# Reading a Binder Interface: Spore-Associated Protein A

The target is spore-associated protein A, and the sequence used here may cover only one domain of it.

Target sequence: MKLSRRTAATATALAALSLAGTAVATAPASAAAEPGAYNGACGTGYRVQNVLPVKSSQTTDIGMLYVTYSRTDHKHCAVLVRTKPGTRLFMEVTLDTAPTSGAPAKDYGSFKEYAGPVYVDSVTANDPCLQWSGSIDIYYNSEIGYCP

The site mixes greasy, polar and charged features. The target's F90, Y108, Y139 and Y140 offer aromatic surface on strands, and I138 adds a greasy patch in a loop. Around them sit charged D137, E92 and K106, and polar S135.

The binder is a 94-residue helical miniprotein.

Starting binder: MSLEEFLAMVDRTIEFAEELRDMYRKQGKTKQAEFMNKVAEELKEADSLKEIRETAKKYYSKALSSGLFDFSDFNTKSFLHIASRLIEFAQELM

Predicted structure:
């Protein structure tokens, strides 16, 4: 379910943005046209707290990794969104505690638009750090955050 | 991951290694350029999942131990990551 499911989820996010953008009908989905904007795939109540670019050069972002959090679910969620959707590229997004749980939450495959969502339950960790990573094609970035 | 997707990843890794080789040559970083050239050539000559995995393991380890690469560098991070993916996915397909 790599292409159709991902496309449908993106279309749902675009439809929500299009409802606002349809009120401004001629804006070319300007809210949805921001390259690599968070697409809502983590679900209701997940708000972006961190953004990590995946770069193909010092000046070119090819994707944005969003780390989100839900106060209701007490979970972090990550999604990796391409700045320019197109033909399928291999992508991977991971989210884990730091030090590693030994079983990172991850999603990978050949996607047109985004990878994820992936979740970590932050309320059970004795170690408050999180680590996340994203790759698109061969390009990769990672970050550790939320350390006490 | 399918075998077809994996072999495409190997091909892309070869291309990336050649791009890094050329970049390092332009920077006058001869040892780093030769490292990446060997990566590309040995992956081109690998004829099996086992050979791909062993080549990726070899150069992953050498990149970590060689003292040639800056691990905060974007390109070094990407190379180490894709090498680790080749190791993992070759093992899964075997």
């Amino acid at each position: 379910m790599k292409l159709s499911r991902r496309t449908a989820a993106t279309a749902t996010a675009l439809a929500a943005l299009s409802l606002a953008g349809t009120a401004v009908a001629t804006a070319p989905a300007s809210a949805a046209a921001e390259p690599g904007a968070y697409n809502g795939a983590c679900g209701t109540g997940y708000r972006v707290q961190n953004v990590l670019p995946v770069k193909s050069s010092q000046t070119t972002d090819i994707g944005m990794l969003y780390v989100t959090y839900s106060r209701t679910d007490h979970k972090h969620c990550a999604v990796l969104v391409r700045t320019k959707p197109g033909t399928r590229l291999f992508m991977e997004v991971t989210l884990d505690t730091a030090p590693t749980s030994g079983a990172p939450a991850k999603d990978y495959g050949s996607f047109k638009e985004y990878a994820g969502p992936v979740y970590v339950d932050s309320v059970t960790a004795n170690d408050p750090c999180l680590q996340w990573s994203g790759s698109i094609d061969i390009y990769y970035n990672s970050e550790i955050g939320y350390c006490p | 991951m399918s075998l077809e997707e994996f072999l495409a990843m190997v091909d892309r890794t070869i291309e990336f290694a050649e791009e890094l080789r050329d970049m390092y040559r332009k920077q006058g970083k001869t040892k780093q350029a030769e490292f990446m050239n060997k990566v590309a050539e040995e992956l081109k000559e690998a004829d099996s999942l086992k050979e791909i995995r062993e080549t990726a393991k070899k150069y992953y380890s050498k990149a970590l131990s060689s003292g040639l690469f800056d691990f905060s560098d974007f390109n070094t991070k990407s190379f180490l990551h894709i090498a680790s993916r080749l190791i993992e996915f070759a093992q899964e397909l075997m």

It meets the target mainly through helix 1 and helix 4. M1, M9 and F89 lie against the target's F90, F16 covers I138 and Y139, and R12 pairs with D137. On helix 4, S78 and H81 hydrogen-bond near Y140 and S135, while R85 pairs with the target's E92. Both chains have an E92, so the owner is always stated.

No laboratory measurement stands behind any of this: the structures are computed, and each effect is called from a structure prediction model's own score for the interface. Each candidate is compared with the current lead, which at first is the starting binder.

## 1. H81T

H81, on helix 4, hydrogen-bonds to the target's S135 and rests against S135 and Y140. Is H81T expected to be affinity-enhancing or affinity-reducing?

Prediction: Expected to be reducing, by a plain margin. The current lead stays as it is.

T81 still rests against Y140 but loses S135, and the pose shifts. R85 picks up a hydrogen bond to S135, which evidently does not compensate. Threonine is smaller and has no ring, so it probably fills this spot less well.

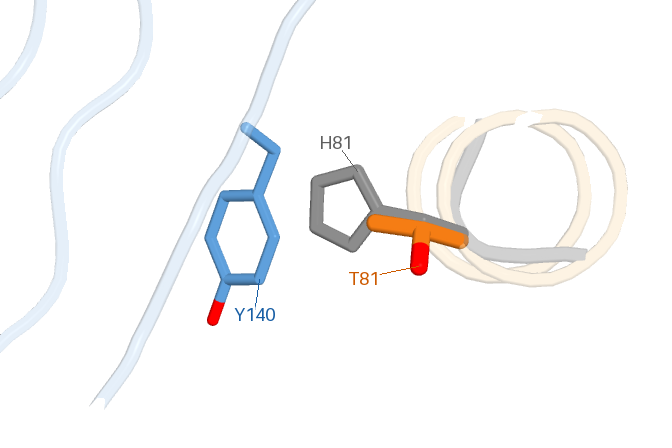
Close-up of H81T, with the old binder laid onto the new pose: old side chain gray, new one orange, and the target's Y140 blue. The close-ups each come from a single predicted structure, whose polar contacts are dashed; the description keeps to bonds found in a majority of the models.

## 2. E5S, E19A, K77N and R85P

E5 and E19 on helix 1 lightly touch the target's S110 and Y139. K77 on helix 4 grazes Y140, N141 and S142, and R85 pairs with the target's E92 while sitting close to like-charged K106. What happens to affinity for the target when all four mutations are introduced into the binder?

Prediction: Affinity is expected to fall sharply. The current lead is unchanged.

The model does not place this candidate reliably, so its new contacts cannot be read. Proline tends to disrupt helices, which makes R85P a suspect, but the four mutations are not separated.

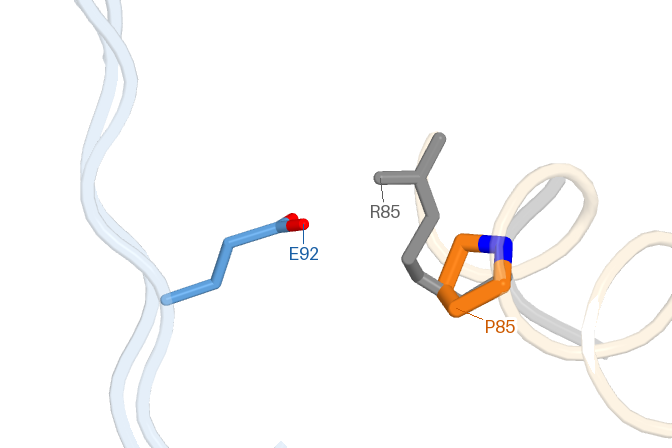
Close-up of R85P, with the variant laid onto the earlier design's pose and the target's E92 drawn.

## 3. M9F and K77N

M9, on helix 1, lies against the target's F90, and K77 makes its light contacts around Y140. Predict the outcome of M9F with K77N on complex formation with the target.

Prediction: Complex formation is predicted to be strongly disfavoured. The current lead carries on.

F9 still covers F90, and N77 keeps only a slight touch on Y140. The binder's E92 gains a salt bridge with K106 and a hydrogen bond to Y108, but S78 loses its hydrogen bond to the backbone of Y140. That loss may contribute; the contacts do not say which mutation is responsible.

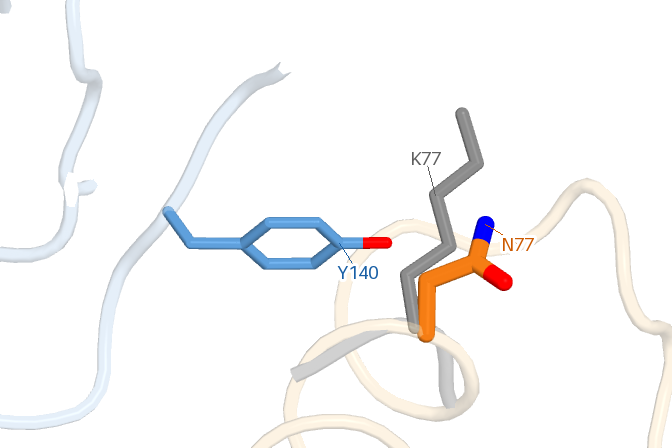
Close-up of K77N, with the old binder laid onto the new pose and the target's Y140 drawn.

## 4. R85T

R85, on helix 4, forms a salt bridge with the target's E92 but also sits near K106, another positive charge. How would R85T change the interaction with the target?

Prediction: It would strengthen it, by a plain margin. R85T is carried forward, and this candidate becomes the current lead.

T85 makes no lasting contact with the target. Relief from the like charge of K106 may help, but the contacts do not really explain a gain that comes with losing a salt bridge.

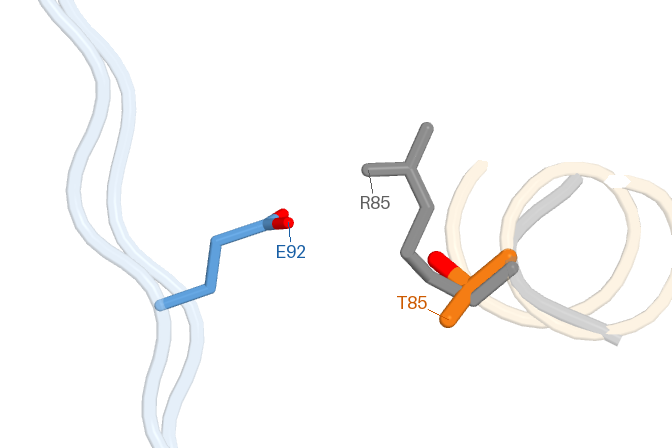
Close-up of R85T, with the target's E92 drawn.

## 5. E19I and S78T

E19, on helix 1, lightly touches the target's Y139. S78, on helix 4, hydrogen-bonds to the backbone of Y140. Is E19I with S78T expected to be affinity-enhancing or affinity-reducing?

Prediction: Expected to be strongly reducing. The current lead stays.

I19 finds no lasting contact. T78 rests against Y139 but loses the hydrogen bond to Y140, the pose shifts, and R12 no longer touches I138. Threonine's extra bulk may suit position 78 poorly, though E19I could equally be to blame.

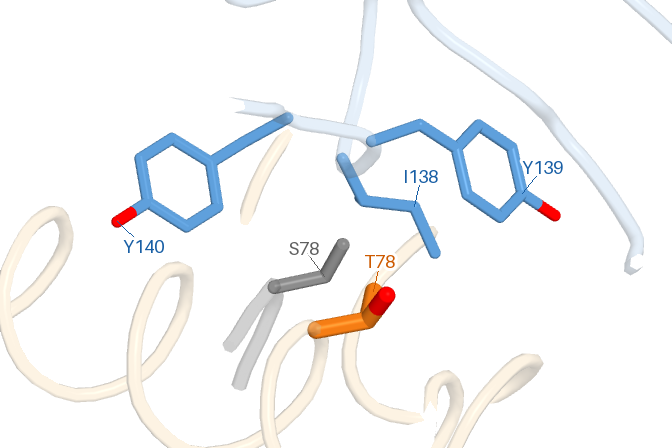
Close-up of S78T, with the target's I138, Y139 and Y140 drawn.

## 6. F16L

F16, on helix 1, sits against the target's I138. What happens to affinity for the target when F16L is introduced into the binder?

Prediction: Affinity is expected to fall sharply. The current lead is kept.

L16 still reaches I138, but R12 loses its contact with D137. Leucine is smaller than phenylalanine and not aromatic, so it probably covers this greasy patch less fully.

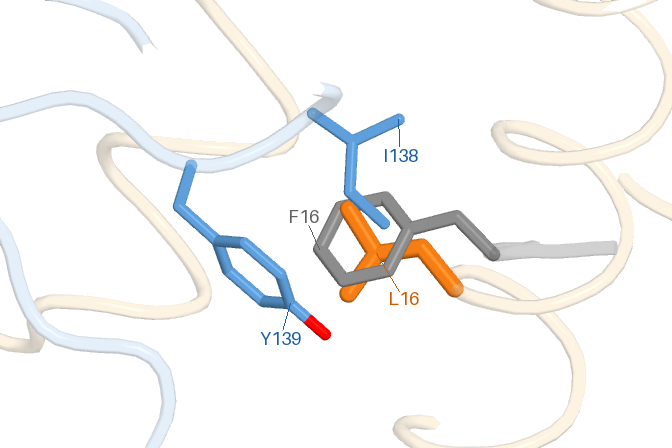
Close-up of F16L, with the target's I138 and Y139 drawn.

## 7. E88D

E88, on helix 4, forms a salt bridge with the target's K106. Predict the outcome of E88D on complex formation with the target.

Prediction: Complex formation is predicted to be essentially unaffected. The mutation is not carried forward.

D88 keeps the negative charge on a shorter side chain, and the salt bridge disappears. With so little change in the prediction, that bridge probably contributes little here.

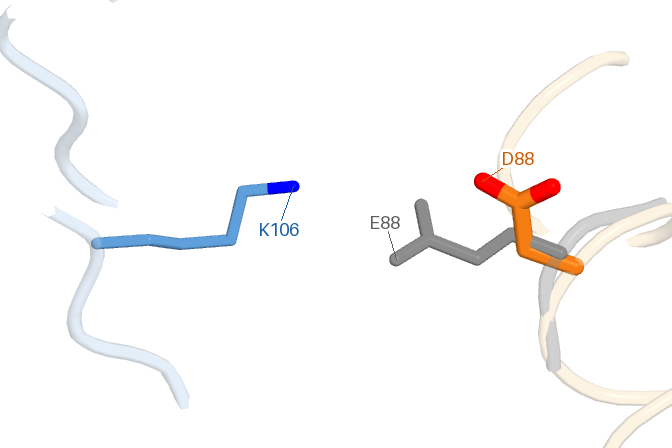
Close-up of E88D, with the target's K106 drawn.

## 8. E5L

E5, on helix 1, lightly touches the target's S110. How would E5L change the interaction with the target?

Prediction: It would weaken it considerably. The current lead remains.

L5 now rests against G109, while M1 loses its contact with F90. Replacing a charged side chain with a greasy one probably suits the polar S110 less well.

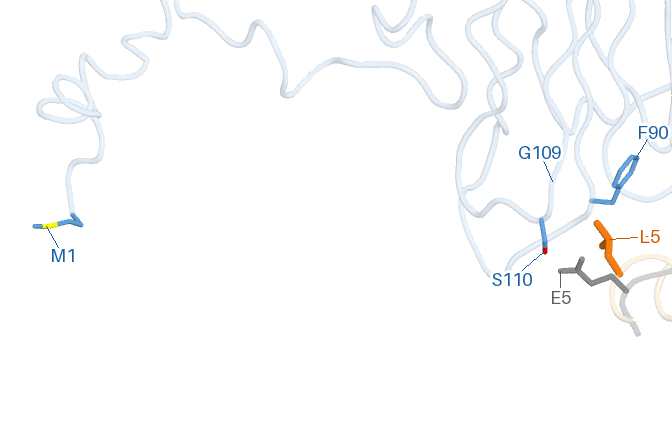
Close-up of E5L, with the target's M1, F90, G109 and S110 drawn.

## 9. M1T and E92K

The binder's M1, in the loop before helix 1, covers the target's F90. The binder's E92, near the end of helix 4, lightly touches Y108. Is M1T with E92K expected to be affinity-enhancing or affinity-reducing?

Prediction: Expected to be reducing, by a plain margin. The current lead holds.

Neither new residue keeps a lasting contact. M9 also loses F90, F89 loses Y108, and E88 loses its salt bridge with K106. Small, polar threonine is probably a poor cover for F90, but the effect belongs to the pair.

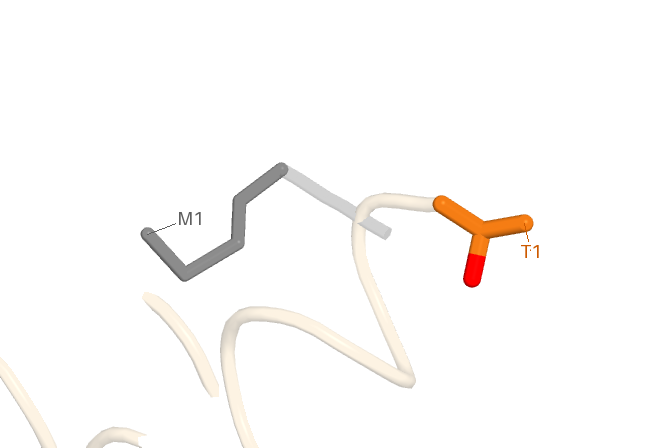
Close-up of M1T, with the old binder laid onto the new pose and no target residue close enough to be drawn.

## 10. E5V, M9V, F16W and F74Q

On helix 1, E5 touches the target's S110, M9 covers F90 and F16 covers I138. On helix 4, F74 rests against S57 and Q58. What happens to affinity for the target when these four mutations are introduced into the binder?

Prediction: Affinity is expected to fall sharply. The current lead is unchanged.

V5 has no lasting contact, while V9 and W16 keep the old partners. Q74 gains a hydrogen bond to the backbone of Y140, and M1 moves against Y108 as the pose shifts. The contacts do not single out a cause.

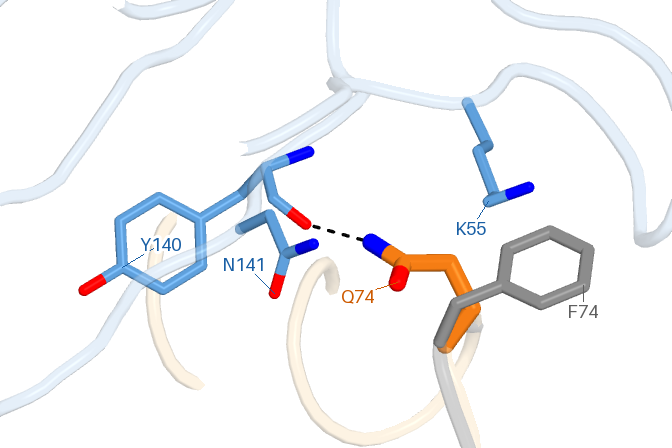
Close-up of F74Q, with the old binder laid onto the new pose and the target's K55, Y140 and N141 drawn.

## 11. E5Y and H81T

E5 lightly touches the target's S110. In the current lead, H81 hydrogen-bonds to the target's E92 and rests against Y140. Predict the outcome of E5Y with H81T on complex formation with the target.

Prediction: Complex formation is predicted to be strongly disfavoured. The current lead stays.

The candidate's placement is too uncertain for its contacts to be read. H81T was already unfavourable alone, in the starting binder, but the share due to E5Y is unknown.

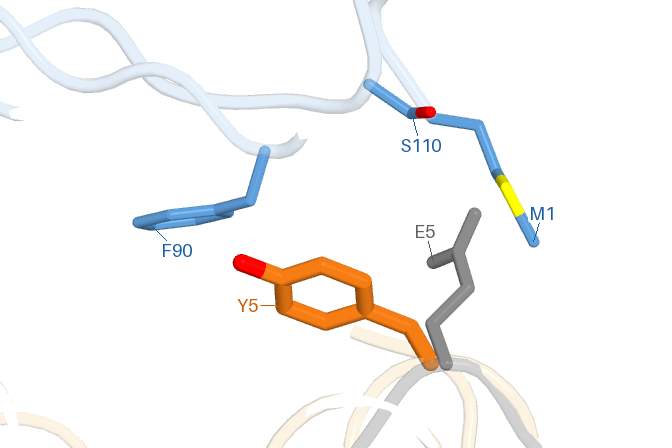
Close-up of E5Y, with the variant laid onto the earlier design's pose and the target's M1, F90 and S110 drawn.

## 12. M9L and S78N

M9 covers the target's F90, and S78 hydrogen-bonds to the backbone of Y140. How would M9L with S78N change the interaction with the target?

Prediction: It would strengthen it, by a plain margin. Both mutations are carried forward, joining R85T in the new current lead.

L9 still covers F90. N78 keeps the hydrogen bond to Y140 and also rests against Y139. The pose shifts, bringing T85 against F90. Asparagine's longer polar side chain may allow both contacts at once, though the pair is not separated.

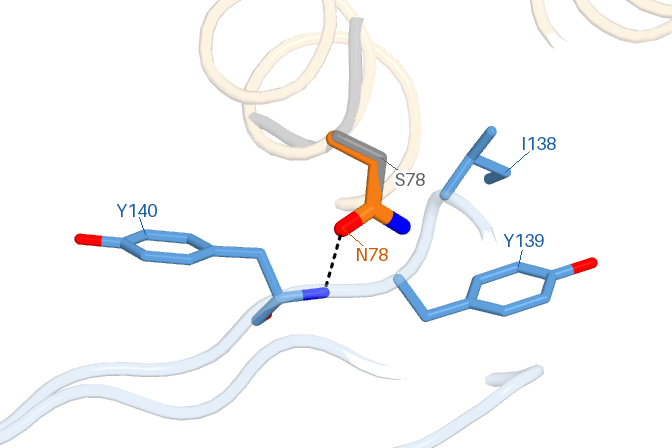
Close-up of S78N, with the old binder laid onto the new pose and the target's I138, Y139 and Y140 drawn.

## 13. F74Q

F74, on helix 4, now rests against the target's K55, S56 and S57. Is F74Q expected to be affinity-enhancing or affinity-reducing?

Prediction: Expected to be neither. The current lead keeps F74.

Q74 gives up those contacts and hydrogen-bonds to the backbone of Y140 instead. A polar contact seems to replace a greasy one at about equal value.

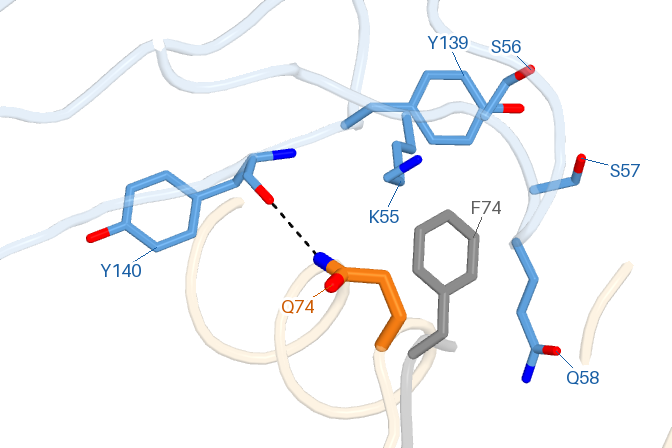
Close-up of F74Q, with the target's K55, S56, S57, Q58, Y139 and Y140 drawn.

## 14. K44A, E45G, E51Y and H81Y

K44 and E45 on helix 2, and E51 on helix 3, have no lasting contact with the target. H81 hydrogen-bonds to S135 and rests against Y140. What happens to affinity for the target when these four mutations are introduced into the binder?

Prediction: Affinity is expected to fall, by a plain margin. The current lead is retained.

Y81 hydrogen-bonds to both S135 and the target's E92, and rests against S135 and Y140. The other three still touch nothing. The contacts at 81 look richer, so they do not explain the fall.

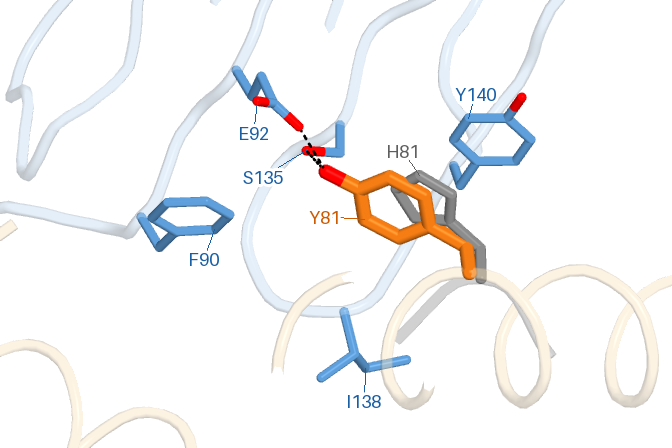
Close-up of H81Y, with the target's F90, E92, S135, I138 and Y140 drawn.

## 15. T13F, F74Q, T85R and Q91E

T13, on helix 1, lightly touches the target's I138. On helix 4, F74 rests against K55, S56 and S57, T85 lies against F90, and Q91 touches nothing. Predict the outcome of these four mutations on complex formation with the target.

Prediction: Complex formation is predicted to be favoured, by a plain margin. All four are carried forward into a new lead.

F13 keeps the light touch on I138, and Q74 again bonds to the backbone of Y140. R85 restores the salt bridge with the target's E92, again near K106, and E91 stays free of contacts. The regained charge pairing may help, but the gain belongs to the group.

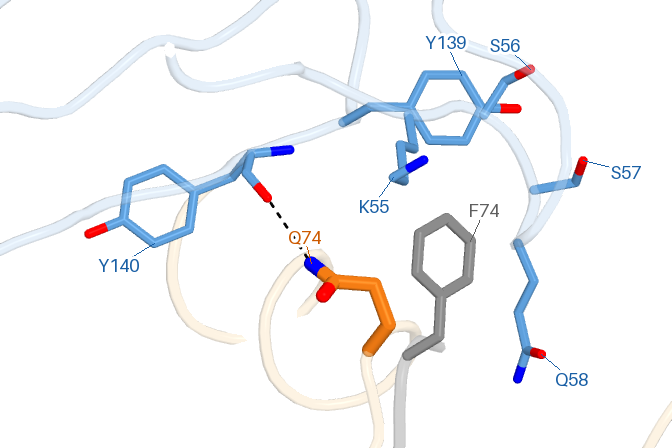
Close-up of F74Q, with the target's K55, S56, S57, Q58, Y139 and Y140 drawn.

## The final design

This last candidate is the overall best, and is predicted to be far better than the starting binder. It differs by M9L, T13F, F74Q, S78N and Q91E; position 85 is arginine again.

Final binder: MSLEEFLALVDRFIEFAEELRDMYRKQGKTKQAEFMNKVAEELKEADSLKEIRETAKKYYSKALSSGLFDFSDQNTKNFLHIASRLIEFAEELM

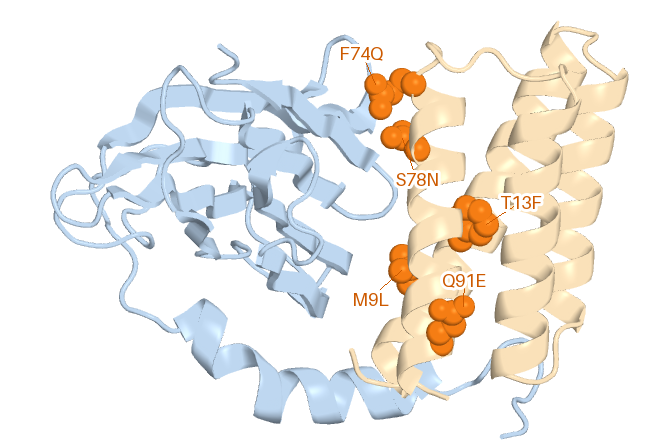
The whole final complex, with the target pale blue, the binder pale orange, and the side chains that differ from the start shown as orange spheres.

## What this target wants from a binder

The predictions favor a greasy cover over the target's F90 and Y108, supplied by M1, L9 and F89. At position 9, leucine appears in a favoured pair, while phenylalanine and valine appear only in unfavourable groups; none was tested alone. Over I138, keep phenylalanine at 16: leucine alone is strongly unfavourable, and tryptophan fares no better within a group.

Near Y139 and Y140, position 78 wants a polar side chain that reaches the backbone of Y140. Asparagine does so, while threonine loses that bond in an unfavourable pair. Keep histidine at 81, since threonine alone is unfavourable and tyrosine does not help in its group. Position 74 tolerates phenylalanine or glutamine.

Keep glutamate at 5, beside S110. Leucine alone is strongly unfavourable, and serine, valine and tyrosine all sit in unfavourable groups. An acid at 88 suits K106, though its salt bridge seems dispensable. Position 85 remains open: threonine helps alone, yet arginine returns within a favoured group. Avoid proline there, as it risks breaking the helix.

R12, paired with D137, was never varied, nor were L7 and I52, which lie against the target's L3. Their importance is therefore only suggested by the modelled contacts.